Designing a minibinder against a haloalkane dehalogenase

The target was the AB hydrolase-1 domain of haloalkane dehalogenase from Bradyrhizobium diazoefficiens.

Target sequence: PVVLFLHGNPTSSHIWRNILPLVSPVAHCIAPDLIGFGQSGKPDIAYRFFDHVRYLDAFIEQRGVTSAYLVAQDWGTALAFHLAARRPDFVRGLAFMEFIRPMPTWQDFHH

Starting binder: DDDDAERKALRTFEQTYRDARGRRVRRRFRVRVSPIMAVIIEALIREAERLGPNDPPTIYVVER

Every structure and outcome below was predicted by computation, with nothing measured in a laboratory.

The binder substitution R50→N was predicted to leave binding about the same. In helix 1, it removed a positive charge near the target's R17, but asparagine found no steady partner, and binder E47 lost its hydrogen bond to target N18. The starting design remained the baseline.

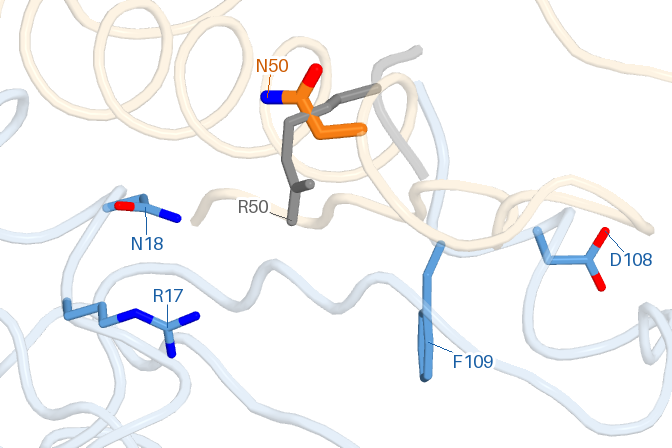
R50→N near target R17 and N18, with the old side chain gray, the new one orange and target residues blue. In every panel, a dashed line is a polar contact in that particular model; the text follows the consensus of the predictions, so the two can differ.

M37→L made little difference to predicted binding and was not kept. This helix 1 methionine had lain against the target's Y69, G93 and L94, whereas the shorter, branched leucine reached only Y69. The extra reach was apparently dispensable.

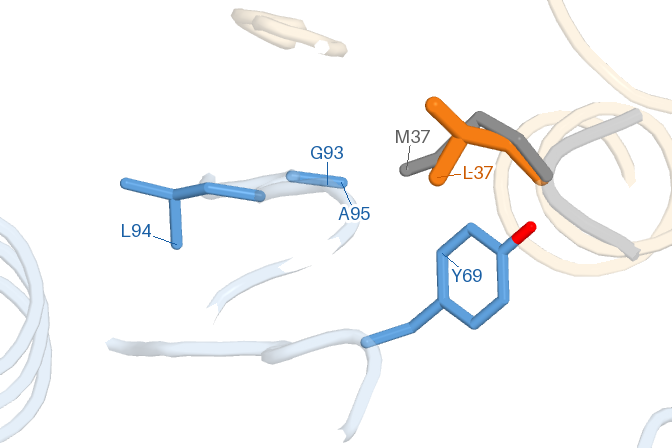
M37→L beside target Y69, G93 and L94.

T58→N was predicted to improve binding slightly and became the baseline. Both residues joined binder strand 3 to the target's E98 by a backbone hydrogen bond, which needs no particular side chain. Binder D55 also lost its salt bridge to target R101, so the contacts did not explain the gain.

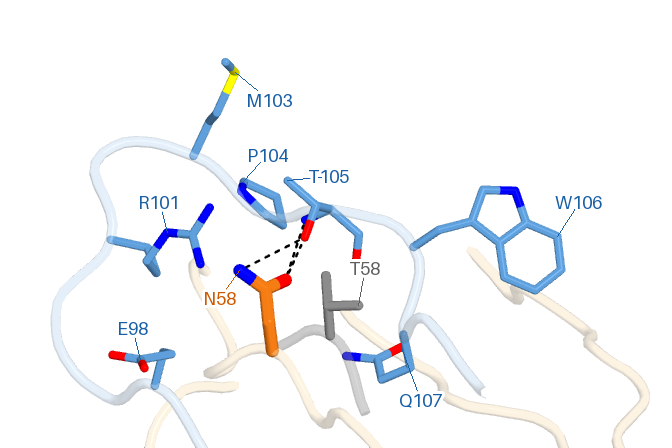
T58→N near target E98, R101 and M103.

A43→K + P57→W + Y60→D was predicted to impair binding and was discarded. The helix lysine still touched target L22, while in strand 3 the tryptophan traded target F99 for E98. Aspartate lost tyrosine's packing against E98 and may have been repelled by that acidic residue. The whole binder shifted, however, and no single substitution could be blamed.

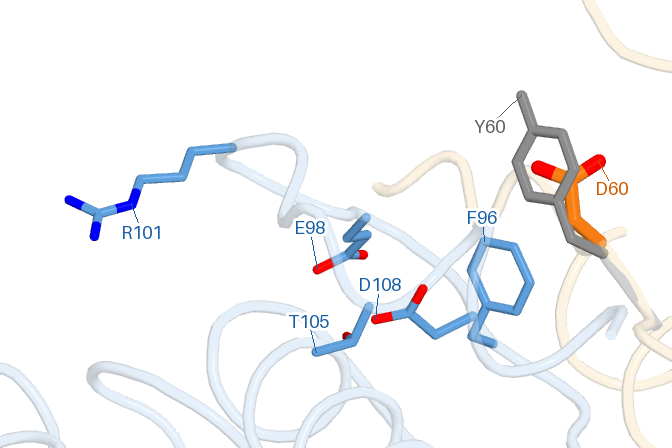
Y60→D near target F96, E98 and R101.

With Y17→I + V31→S + N58→L, predicted binding was impaired and the baseline stood. The binder moved, bringing its strand 1 isoleucine onto the target's F81 and F96, while the strand 2 serine had no steady partner. Leucine kept the backbone bond to target E98, but binder R64 lost its salt bridge to target D89. New hydrophobic contacts did not guarantee a better design.

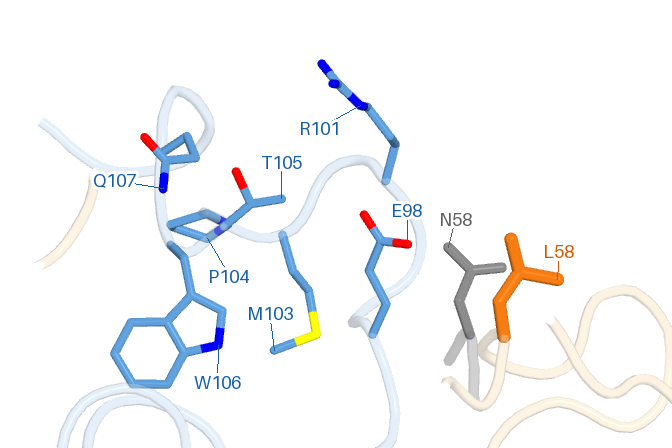
N58→L near target E98, R101 and M103.

R27→I + N58→V + Y60→H left predicted binding essentially unchanged and was set aside. Position 27, in strand 2, made no lasting contact before or after. Valine added packing against target I100, while histidine stayed on target F96 and hydrogen-bonded to E98. Bonds lost by the binder's terminal R64 may have offset these additions.

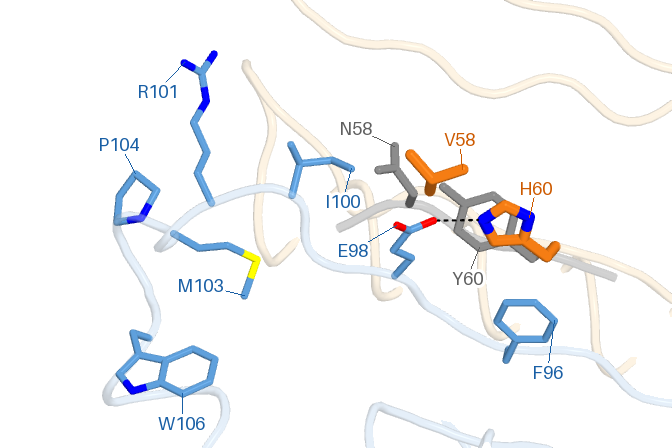
Y60→H and N58→V alongside target F96, E98 and I100.

P57→I was predicted to improve binding and joined N58 in the baseline. Isoleucine kept proline's contacts with the target's M97 and F99 and also reached M103, a nonpolar patch suited to a hydrocarbon side chain. Binder Y60 gained a hydrogen bond to target E98. Either the added packing or the release of strand 3 from proline's backbone constraint could have helped.

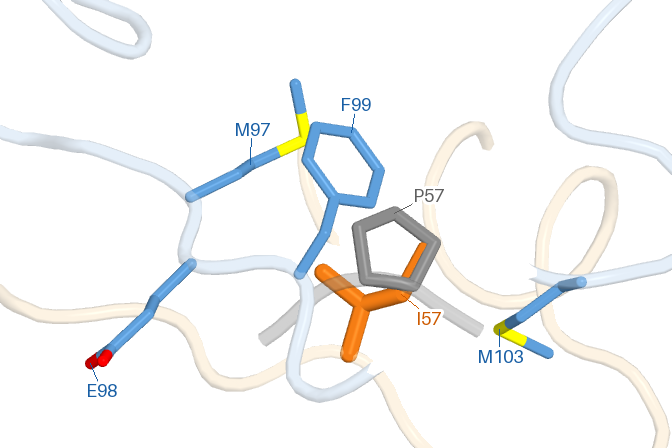
P57→I among target M97, F99 and M103.

For E63→H, predicted binding held level, and glutamate was retained. This binder loop position gave up packing and a hydrogen bond with the target's Y69 and bonded instead to the backbone of target R92, plausibly an even exchange.

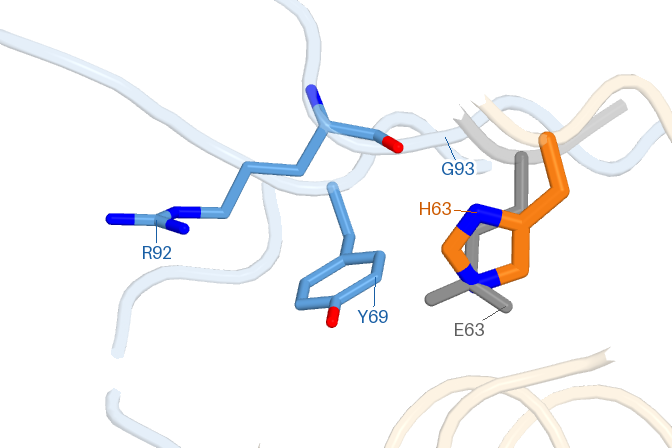
E63→H near target Y69 and R92.

T16→R + V39→A + E49→Q was predicted to impair binding and was dropped. Binder positions 16 and 49 had no steady target contacts in either form. In helix 1, valine had rested on the target's V23 and V26, which alanine only grazed. Lost hydrophobic packing was a likely cause, although this substitution was not tested alone.

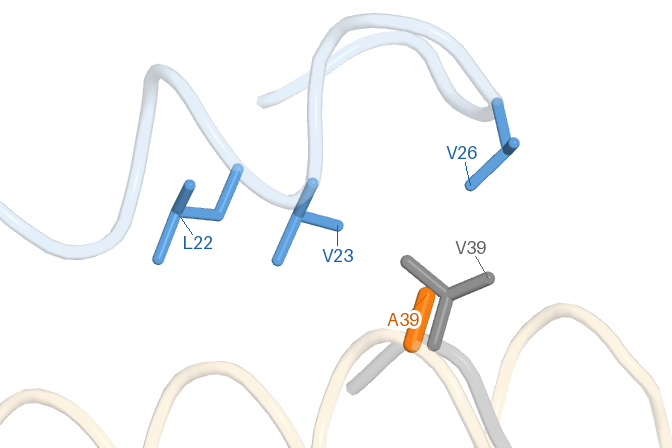
V39→A facing target L22, V23 and V26.

V61→L impaired predicted binding, so valine stayed. It had only brushed the target's L94 and A95 from strand 3. Leucine settled against A95, but binder L44 lost that same partner, and binder S34 and I40 lost contacts with target Y69. The longer side chain may have crowded the binder's helix away.

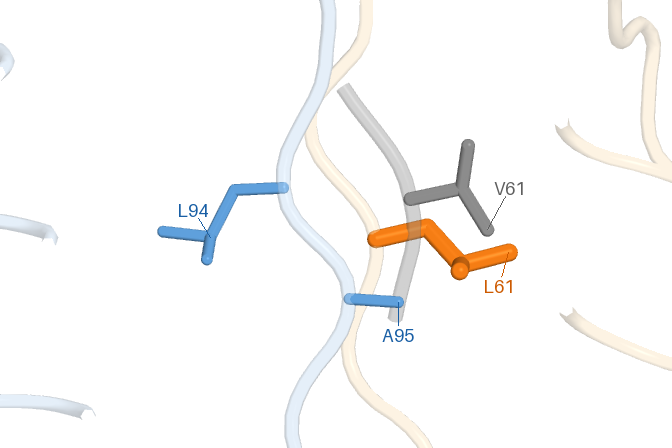
V61→L beside target L94 and A95.

The combination Q15→H + I57→A + Y60→H was predicted to impair binding and was not adopted. Position 15, in strand 1, remained without a steady partner. Alanine surrendered isoleucine's packing on target M97, F99 and M103, while binder H60 bonded to the backbone of target R101 and M103. The lost packing may have mattered in this setting, but the effects could not be separated.

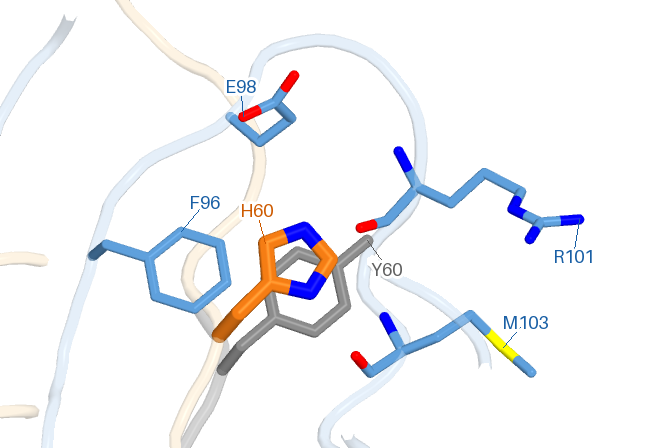
Y60→H near target F96, E98, R101 and M103.

N58→W was predicted to impair binding, leaving the baseline as it was. Tryptophan preserved the backbone bond to target E98 and added packing on R101 and P102, yet the binder's helix residues L44 and L51 lost target contacts. Accommodating a large ring on the strand probably cost fit elsewhere.

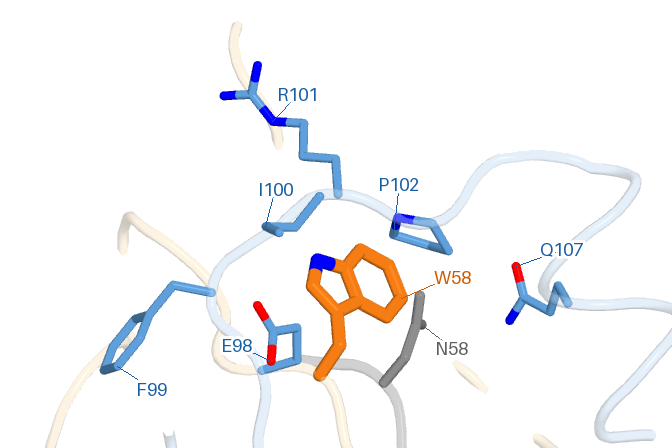
N58→W near target E98, R101 and P102.

With D55→W, the prediction was for impaired binding, and the design was discarded. In the baseline, this loop aspartate touched the target's R101 and M103 and formed a salt bridge with R101. Tryptophan lay against target F99 instead, which binder L51 no longer reached. This design alone could not distinguish lost charge from added bulk.

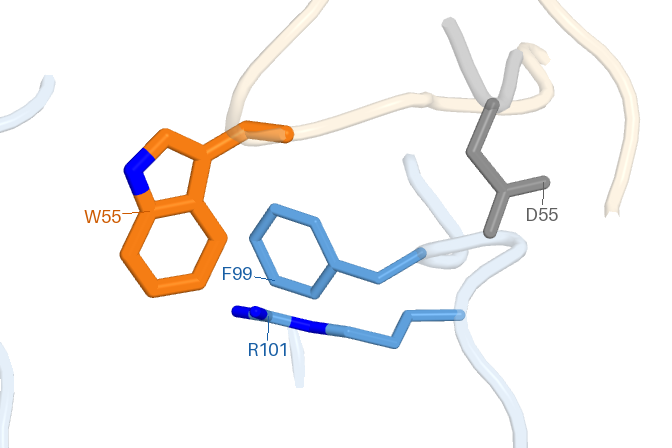
D55→W near target F99 and R101, with the old binder overlaid on the new pose.

D55→A had no appreciable effect on predicted binding and was not carried forward. Alanine also exchanged the salt bridge for contact with target F99. The charge pair therefore seemed dispensable, which pointed to size as tryptophan's problem.

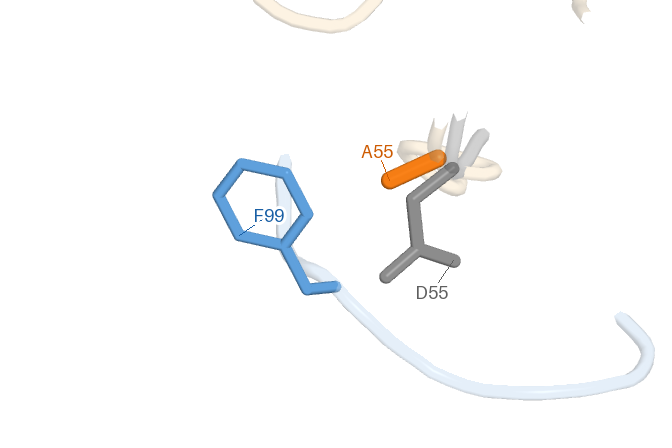
D55→A near target F99, with the old binder overlaid on the new pose.

Y60→H on its own was predicted to be roughly neutral for binding, and the baseline kept tyrosine. Histidine preserved the backbone bond and packing with target F96 and the hydrogen bond to E98, though not the packing on E98. A smaller polar ring could apparently do much the same job.

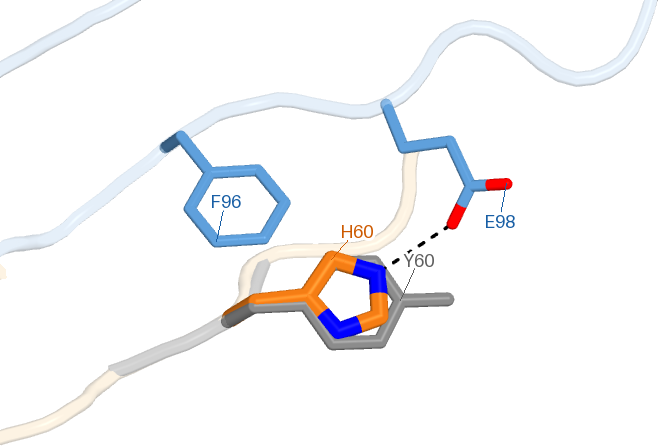
Y60→H beside target F96 and E98.

I57→A + N58→V + Y60→H was predicted to improve binding and became the baseline. Alanine kept contact with target F99, and histidine held target F96 and E98. Valine, whose branched shape favors strands, retained the backbone bond to E98 and added packing on target I100. Since A57 and H60 had fared worse with N58 and H15, valine plausibly contributed. Yet V58 and H60 had brought no gain alongside P57 and I27, so the benefit seemed to depend on the combination, perhaps requiring a strand freed of proline.

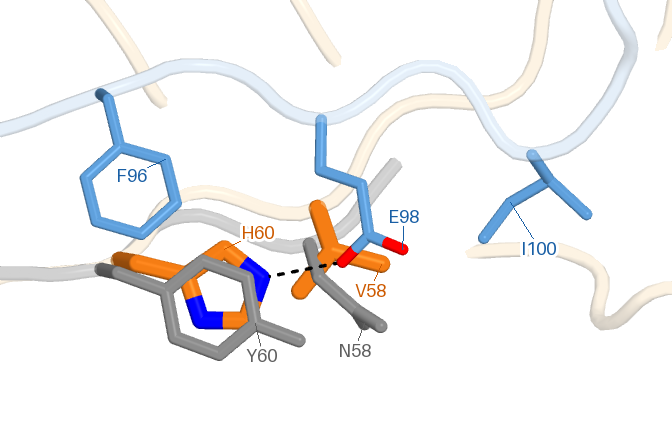
Y60→H and N58→V alongside target F96, E98 and I100.

This last design was the best overall, with predicted binding far better than at the start. Its net changes were P57→A + T58→V + Y60→H, all in strand 3.

Final binder: DDDDAERKALRTFEQTYRDARGRRVRRRFRVRVSPIMAVIIEALIREAERLGPNDPAVIHVVER

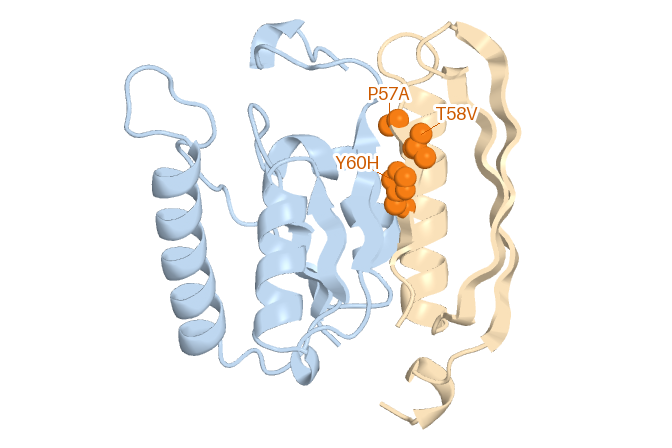
The final complex, with the target pale blue, the binder pale orange and side chains that differ from the start as orange spheres.

The predictions favored a binder that held this target with a helix and a strand. On the helix, nonpolar I36, M37, V39, I40, A43 and L44 covered a surface including the target's L22, V23, V26, Y69, V71 and M97. Leucine was tolerated at binder position 37, while valine seemed worth keeping at 39. Along the strand, binder positions 58, 60 and 62 paired their backbones with target E98, F96 and L94. The favored side chains were isoleucine at 57, or alanine when accompanied by V58 and H60, a compact residue at 58, a hydrogen-bonding ring at 60 and valine at 61.

The predictions disfavored tryptophan at binder positions 55 and 58 and leucine at 61, each of which gained local contact while the helix lost some of its own. Aspartate at 60, tryptophan at 57, leucine at 58 and alanine at 39 were also suspect, though seen only in combinations.